# Tuning a minibinder against a Salmonella fimbrial protein

The target is a type 1 fimbrial protein from Salmonella enterica: MKKGLYILPPLAGLMMAGTSFMASAANDLTMKATLSDATCVMTGLDQTVNFQLDKTTFPGKYKVWDFKKLTITANECPSNVAKIKITPTYTPYYSAISNTGTLGTNAAIALTTAEPVIGRTSPDNWQSDKYEEQSIVNQTAKLDYYVYLVPATESVVDGTIEGSVQFAVDFE

The starting binder has 63 residues: MEKKEKLRKGLEEIIKRRKAEGEPIASFQVMFELHDKLKENGDTEMLEAFKKMSEELNKELFN

Computed backbone of the complex, before any changes:
Amino acid sequence: MKKGLYILPPLAGLMMAGTSFMASAANDLTMKATLSDATCVMTGLDQTVNFQLDKTTFPGKYKVWDFKKLTITANECPSNVAKIKITPTYTPYYSAISNTGTLGTNAAIALTTAEPVIGRTSPDNWQSDKYEEQSIVNQTAKLDYYVYLVPATESVVDGTIEGSVQFAVDFE
Amino acid sequence: MEKKEKLRKGLEEIIKRRKAEGEPIASFQVMFELHDKLKENGDTEMLEAFKKMSEELNKELFN
């Protein structure tokens, strides 16, 4: 019916509501998981990570801009299970996580099990479809990993990041 | 010579250089470097082939 008039309650001059919502784009990376016939109690599989990009700390091309540490934990594992295997799957852009935010290919998002160092060259990445294995000890297993962000441009560019990772967990 | 073999050799040269210079060989950085090289050279046909074959090349070189 009346398109656009929804924004004009004031005739009184409150004009900015629609604009504010567009300015709050998130810099989120979402992790979700699928378990095989699971026997351990898992935590830390489903997470959302937010990067607050600070252009004043832009490190240069291929240097770590930011990272977040994350932990996947298996507990109460039965005695007939000796290992867990955790496999990320994501839409790749040259083995990095495809960025669906407005930065696009101007920034890379990646996983690793080696702790990144802000402002340094990135570590090797934990690639899609390649599992990490953890032994179960005292009915538990724990995997620390990192999601990190790296510019792919020589100078800072405005925009956002967004991406997703699916984990598969297998028990042996 | 097939396009895949040329692309593999390009990636291997980048890996060799990074190792000799003491640089990490993160697979996405190696691949981004080849992408940038092909783009800067205007080699559109090879760039499109690389995008298409990148997942396979990655598994062969970094797996």
């Amino acid at each position: 019916m009346k398109k656009g008039l929804y924004i004009l309650p004031p005739l009184a001059g409150l004009m900015m509501a629609g604009t504010s919502f567009m300015a709050s784009a998130a810099n989120d990376l979402t992790m979700k998981a699928t378990l095989s016939d699971a026997t351990c109690v898992m935590t830390g599989l489903d997470q959302t990570v937010n990067f607050q990009l600070d252009k004043t700390t832009f490190p240069g091309k291929y240097k770590v801009w930011d990272f977040k540490k994350l932990t996947i934990t298996a507990n109460e594992c039965p005695s007939n299970v000796a290992k867990i295997k955790i496999t990320p799957t994501y839409t790749p852009y040259y083995s990095a996580i495809s960025n669906t935010g407005t930065l696009g290919t101007n920034a890379a998002i990646a996983l690793t099990t080696a702790e990144p160092v802000i402002g340094r060259t990135s570590p090797d990445n934990w690639q899609s479809d390649k599992y990490e294995e953890q032994s179960i000890v005292n009915q538990t297993a724990k995997l620390d990993y990192y999601v990190y962000l790296v510019p792919a441009t020589e100078s800072v560019v405005d925009g956002t990041i967004e991406g997703s990772v699916q984990f598969a967990v297998d028990f042996e | 010579m097939e396009k895949k073999e040329k692309l593999r050799k390009g990636l291997e040269e980048i890996i060799k250089r990074r190792k000799a210079e003491g640089e990490p060989i993160a697979s996405f950085q190696v691949m981004f470097e080849l992408h940038d090289k092909l783009k800067e050279n205007g080699d559109t046909e090879m760039l499109e082939a690389f995008k298409k074959m990148s997942e396979e090349l990655n598994k062969e070189l970094f797996n």

The site on the target combines strand residues Ala108, Ala110, Tyr148 and Val150 with loops carrying Lys61 and Tyr62, Pro92 to Ala96, and Arg120 to Lys130. The binder meets it with its second and third helices and nearby loops. Every structure and outcome here is computed, and none is measured.

## 1. What does M31F do in helix 2?

The binder's Met31 rests against the target's Tyr94. With phenylalanine there, the variant scores above the starting design and becomes the running best. The partner is still Tyr94, and an aromatic ring probably fits it better than a flexible chain.

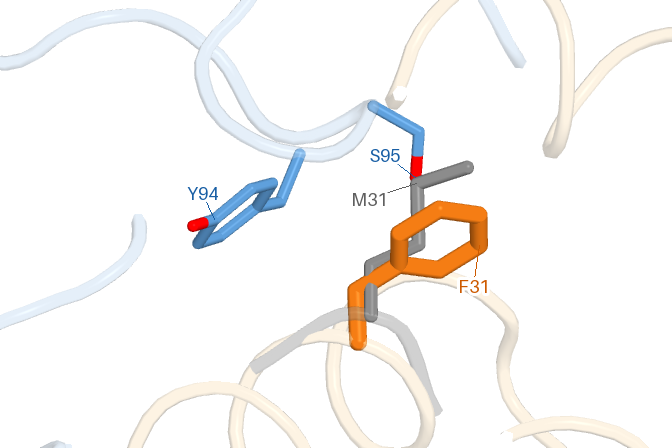
M31F beside Tyr94 and Ser95, with the old side chain gray, the new one orange and target residues blue. Throughout, dashed lines are the polar contacts of just the one model drawn; the discussion ignores those that don't recur across predictions.

## 2. How does threonine fare at position 28?

F28T replaces a helix 2 ring that touches the target's Ala96, Ala108, Ala110, Asn125, Tyr148 and Val150. Predicted affinity falls. Only the backbone hydrogen bond to Ser95 remains, so threonine seems too short to fill this largely nonpolar pocket.

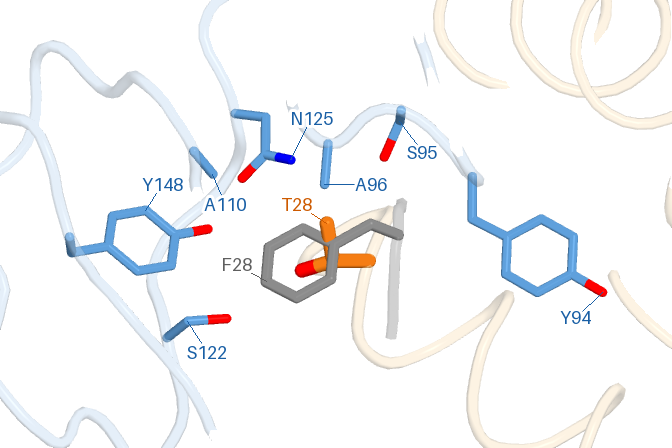
F28T with target residues including Ser95, Ala96, Ala110 and Tyr148.

## 3. What happens with lysine at position 32?

Phe32, in helix 2, sits among the target's Tyr62, Tyr93, Tyr94, Ala108 and Ala152. F32K ranks far lower. Lysine keeps only Tyr62 and brings its charge near the target's Lys61, likely adding repulsion to lost packing.

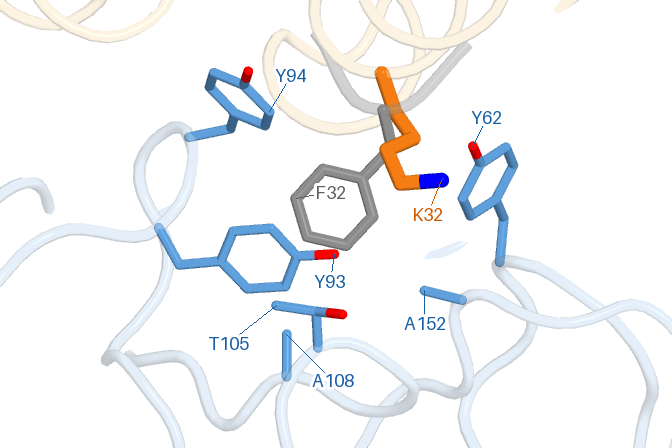
F32K among the target's Tyr62, Tyr93, Tyr94 and Ala108.

## 4. How does tyrosine suit the loop before helix 2?

A26Y changes an alanine that touches the target's Asp124 and hydrogen-bonds to it through the backbone. Computed binding goes down. Tyrosine reaches Pro123 as well as Asp124, but that bond disappears, as does the one from binder Ser27 to target Asn125. The ring may unsettle the loop.

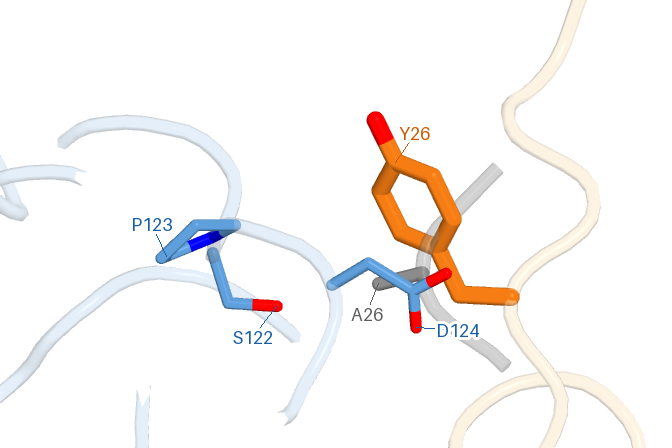
A26Y near the target's Ser122, Pro123 and Asp124.

## 5. What about lysine at position 28?

F28K puts a long, charged side chain where the binder's ring meets the target's Tyr148, Val150 and nearby alanines. The variant scores far below the running best and cannot be placed reliably on the target. Burying a charge in that pocket is probably costly.

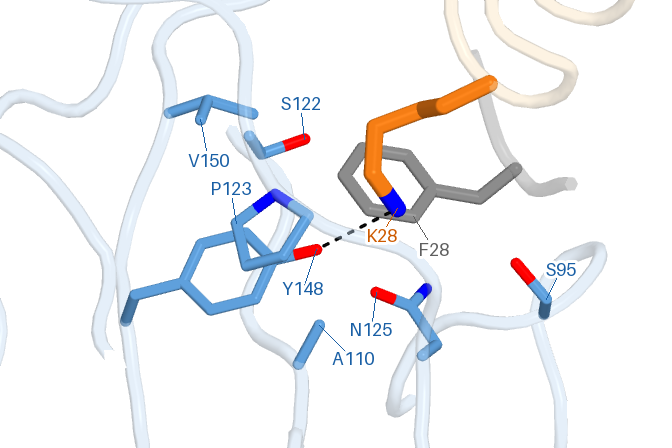
F28K with target residues including Ala110, Tyr148 and Val150.

## 6. What does aspartate do at position 31?

F31D swaps the ring lying against the target's Tyr94 for a small acid. It ranks lower. Aspartate still touches Tyr94, but binder Ser27 loses its hydrogen bonds to target Asn125 and Gln127. A carboxylate presumably makes a poor partner for the tyrosine ring.

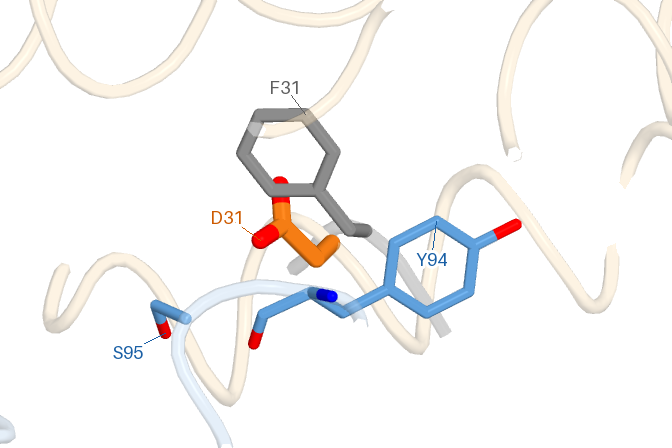
F31D beside the target's Tyr94 and Ser95.

## 7. And isoleucine at the same spot?

F31I offers the target's Tyr94 a branched, nonpolar side chain in place of the binder's ring. Predicted affinity falls. The Tyr94 contact persists, while hydrogen bonds to target Ser95 from binder residues 27 and 28 give way to one from Glu55. Together with methionine, this suggests that a flat ring matters beyond hydrophobicity alone.

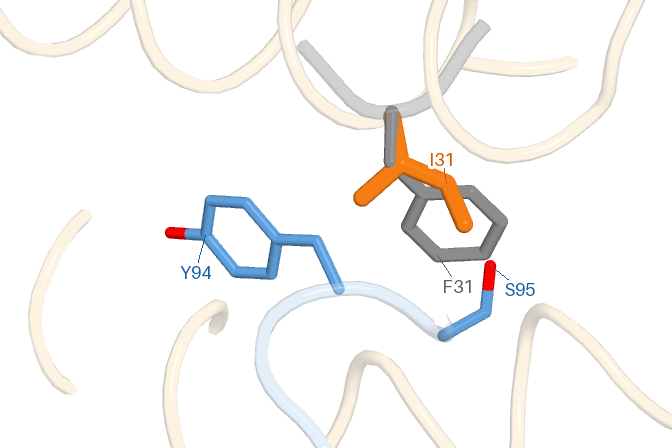
F31I beside the target's Tyr94 and Ser95.

## 8. What does S54R do in helix 3?

The binder's small Ser54 also lies against the target's Tyr94. With arginine there, computed binding goes down sharply, and the model settles on no dependable arrangement of the complex. There may simply be no room for so long a side chain.

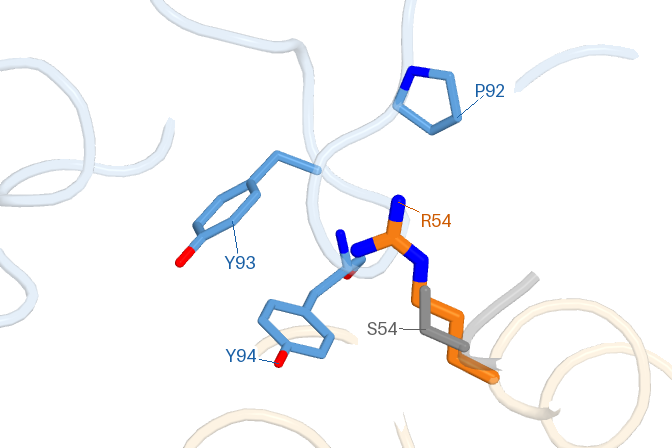
S54R near the target's Pro92, Tyr93 and Tyr94.

## 9. How does threonine fare at position 32?

F32T exchanges the ring between the target's tyrosines and alanines for a small polar group. The variant ranks far lower. Only the Tyr62 contact is left, so even without a charge, an underfilled pocket appears expensive.

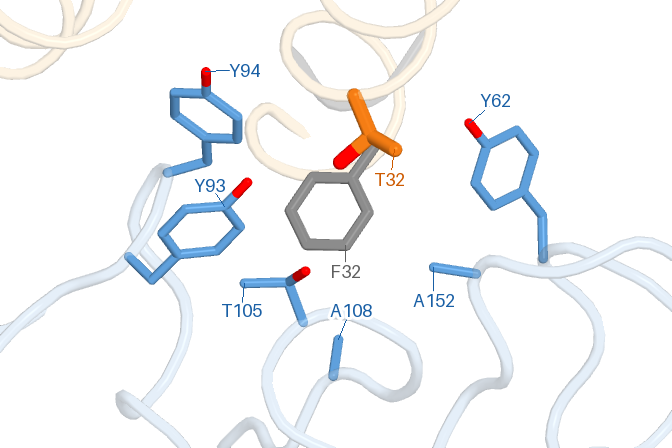
F32T among the target's Tyr62, Tyr93, Tyr94 and Ala152.

## 10. What about glutamine there?

F32Q puts a longer, neutral side chain in place of the same ring, which spans the target's Tyr62, Tyr93, Tyr94, Ala108 and Ala152. It scores below the running best, though by less than lysine or threonine. Glutamine touches Tyr62 and Ala152 and hydrogen-bonds to Tyr93, which may partly offset the missing ring.

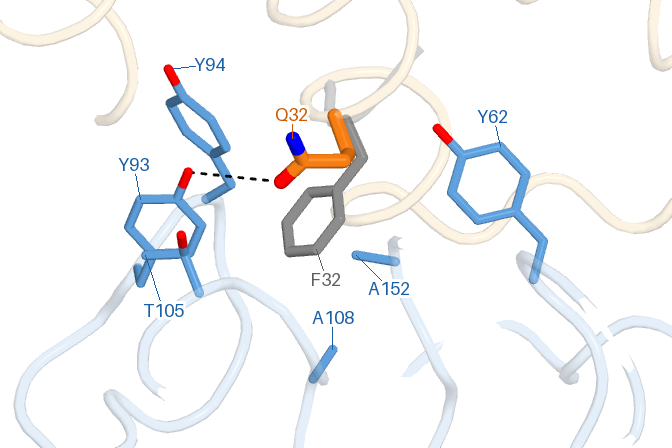
F32Q with the target's Tyr62, Tyr93 and Ala152.

## 11. What follows from glutamate at position 50?

F50E alters another helix 3 residue that touches the target's Tyr94. Predicted affinity falls steeply, and the binder's placement becomes uncertain. The acid may strip Tyr94 of nonpolar cover or disturb the binder's own helix packing.

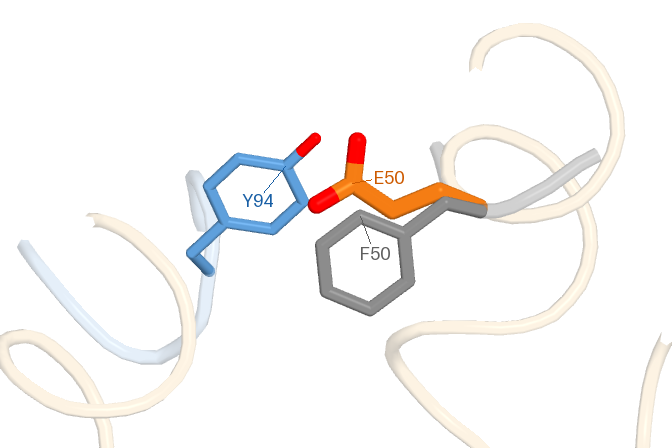
F50E near the target's Tyr94, with the variant overlaid on the earlier design's pose.

## 12. How does proline suit position 26?

A26P replaces the loop alanine that contacts the target's Asp124 and bonds to it through the backbone. The variant ranks far higher and is the new running best.

Proline touches target Ser122 instead. Binder Pro24 now meets Pro123, Ser27 gains a backbone hydrogen bond to Asn125, and Glu33 reaches Tyr62, although Gln29 loses its hydrogen bonds. Proline plausibly stiffens the entry to helix 2 in a useful shape.

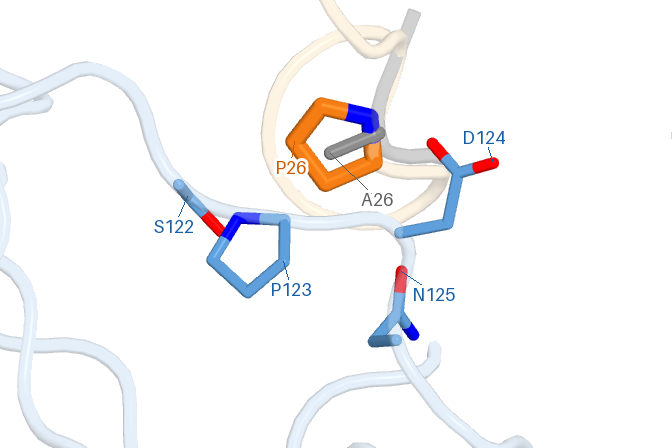
A26P alongside the target's loop from Ser122 to Asn125.

## 13. What does tryptophan do at position 32?

F32W enlarges the ring nestled among the target's Tyr62, Tyr93, Tyr94, Ala108 and Ala152. Computed binding goes down a long way. Tryptophan adds Ala107 and a backbone bond to Tyr62 but loses Tyr93, while binder Glu33 leaves Tyr62. Those changes hardly explain so large a drop, though the pocket may be sized for phenylalanine.

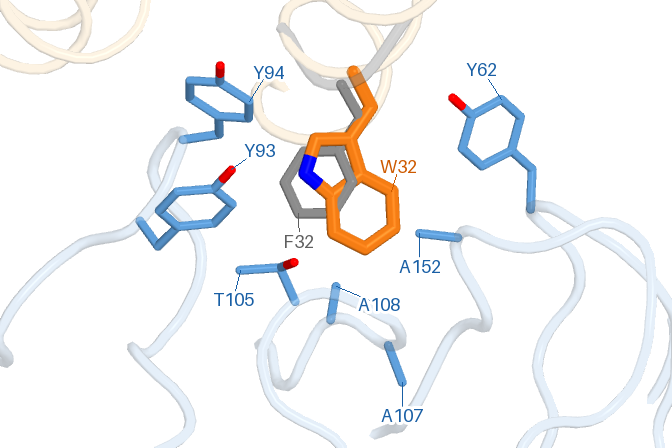
F32W with target residues including Tyr62, Tyr93, Tyr94 and Ala107.

## 14. What does a charge change at position 29?

Q29E turns a helix 2 amide touching the target's Tyr62 into an acid. It scores below the running best. Glutamate keeps Tyr62 and hydrogen-bonds to target Ser122, which binder Phe28 stops touching. The new bond may not repay the cost of partly shielding a charge from water.

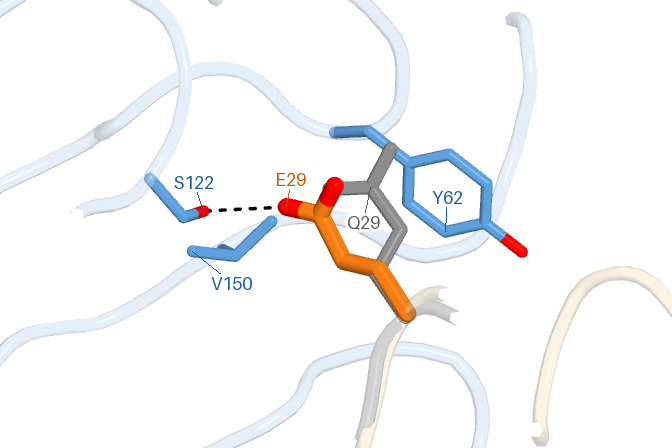
Q29E with the target's Tyr62, Ser122 and Val150.

## 15. How does a shorter acid fare at position 33?

E33D trims the helix 2 glutamate that leans on the target's Tyr62. The variant ranks lower. Aspartate hydrogen-bonds to Tyr62 instead, and binder Pro26 and Phe28 lose touch with target Ser122. Its shorter reach and weaker preference for helices could both contribute.

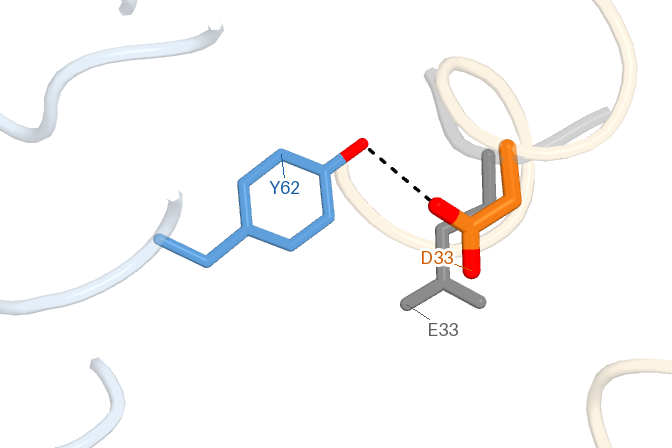
E33D beside the target's Tyr62.

## 16. What about isoleucine at position 28?

F28I keeps a nonpolar residue where the binder's ring reaches the target's strands and flanking loops. Predicted affinity falls sharply. Isoleucine retains Ala96, Asn125 and the backbone bond to Ser95, but misses Ala108, Ala110, Tyr148 and Val150. The pocket seems to need phenylalanine's reach and shape.

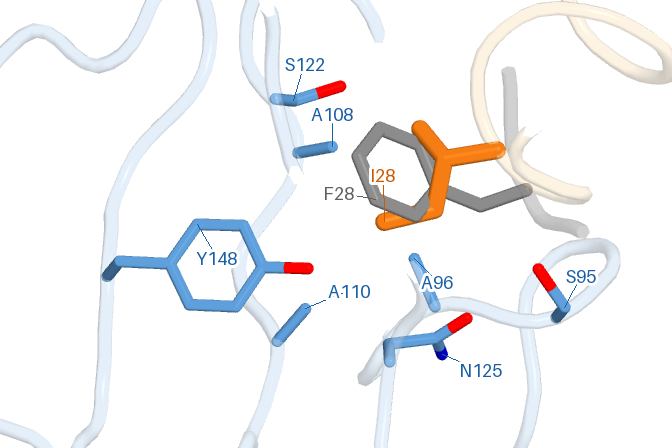
F28I with target residues including Ala96, Ala108, Ala110 and Tyr148.

## 17. How does arginine suit position 26?

P26R replaces the loop proline that touches the target's Ser122. Computed binding goes down. Arginine contacts Asp124 and makes backbone hydrogen bonds with it and Asn125, but binder Ser27 loses its bonds to Ser95 and Asn125. Giving up proline's rigidity probably outweighs the new contacts.

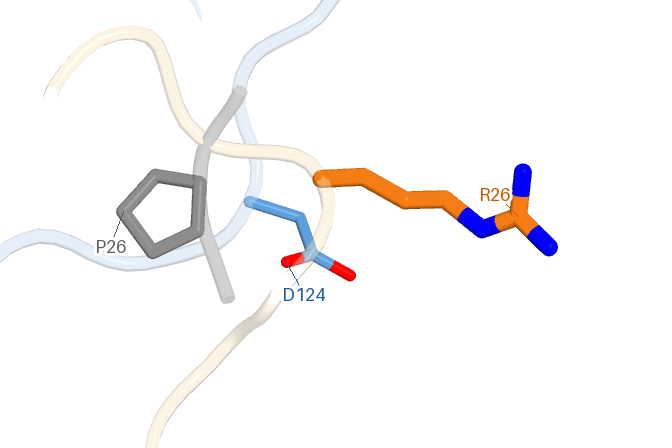
P26R beside the target's Asp124, with the old binder overlaid on the new pose.

## 18. What does an added methyl group do at position 27?

S27T alters the serine at the start of helix 2, which hydrogen-bonds to the target's Ser95, Asn125 and Gln127. The variant scores above the running best and takes its place.

Threonine's side chain bonds to Asp124 instead, and its backbone to Asp124 and Asn125. Binder Phe28 and Phe32 gain backbone bonds to Asn125 and Tyr62, respectively. The branched side chain may seat the helix end more firmly against the target's loop.

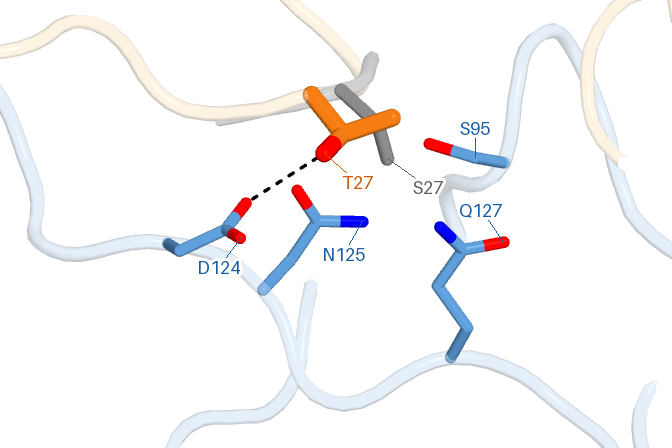
S27T with the target's Ser95, Asp124, Asn125 and Gln127.

## 19. What does N63Q do at the binder's tail?

The binder's Asn63 touches the target's Lys130 and hydrogen-bonds to it. With glutamine, predicted affinity is about unchanged, and the mutation is not kept. The hydrogen bond survives, so either amide seems to serve.

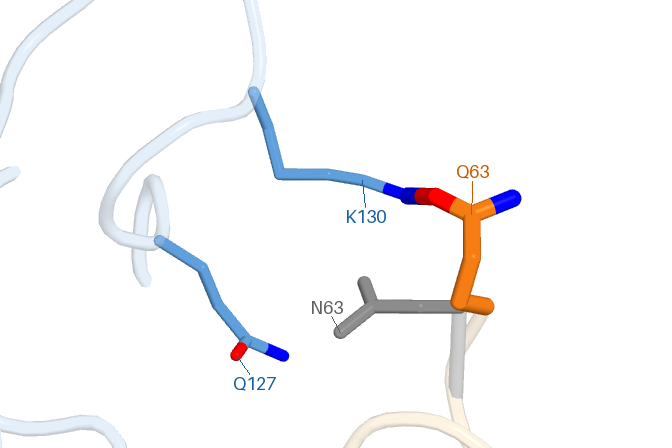
N63Q near the target's Gln127 and Lys130.

## What this target wants from a binder

The best design carries M31F, A26P and S27T. It ranks far higher than the start, and its interface is predicted with confidence.

Its sequence is: MEKKEKLRKGLEEIIKRRKAEGEPIPTFQVFFELHDKLKENGDTEMLEAFKKMSEELNKELFN

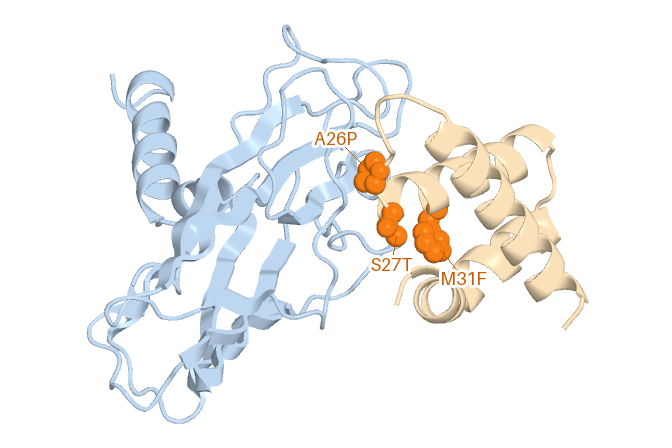
The final complex, with the target pale blue, the binder pale orange and the changed side chains as orange spheres.

The predictions favor phenylalanine at binder positions 28 and 32. The first reaches the target's Tyr148, Val150 and neighboring alanines, and the second fits among Tyr62, Tyr93 and Tyr94. Smaller or charged replacements lower predicted affinity at both, as does the larger tryptophan at 32.

Around the target's Tyr94, they favor rings at binder positions 31 and 50 and a small serine at 54, and disfavor the charged residues tried there. Facing the target's Asp124 and Asn125, proline at 26 followed by threonine at 27 does best, while tyrosine and arginine at 26 are worth avoiding. Beside the target's Tyr62, the binder's Gln29 and Glu33 are preferred to their close relatives. Extra hydrogen bonds alone are an unreliable guide, since several variants gain one and still rank lower.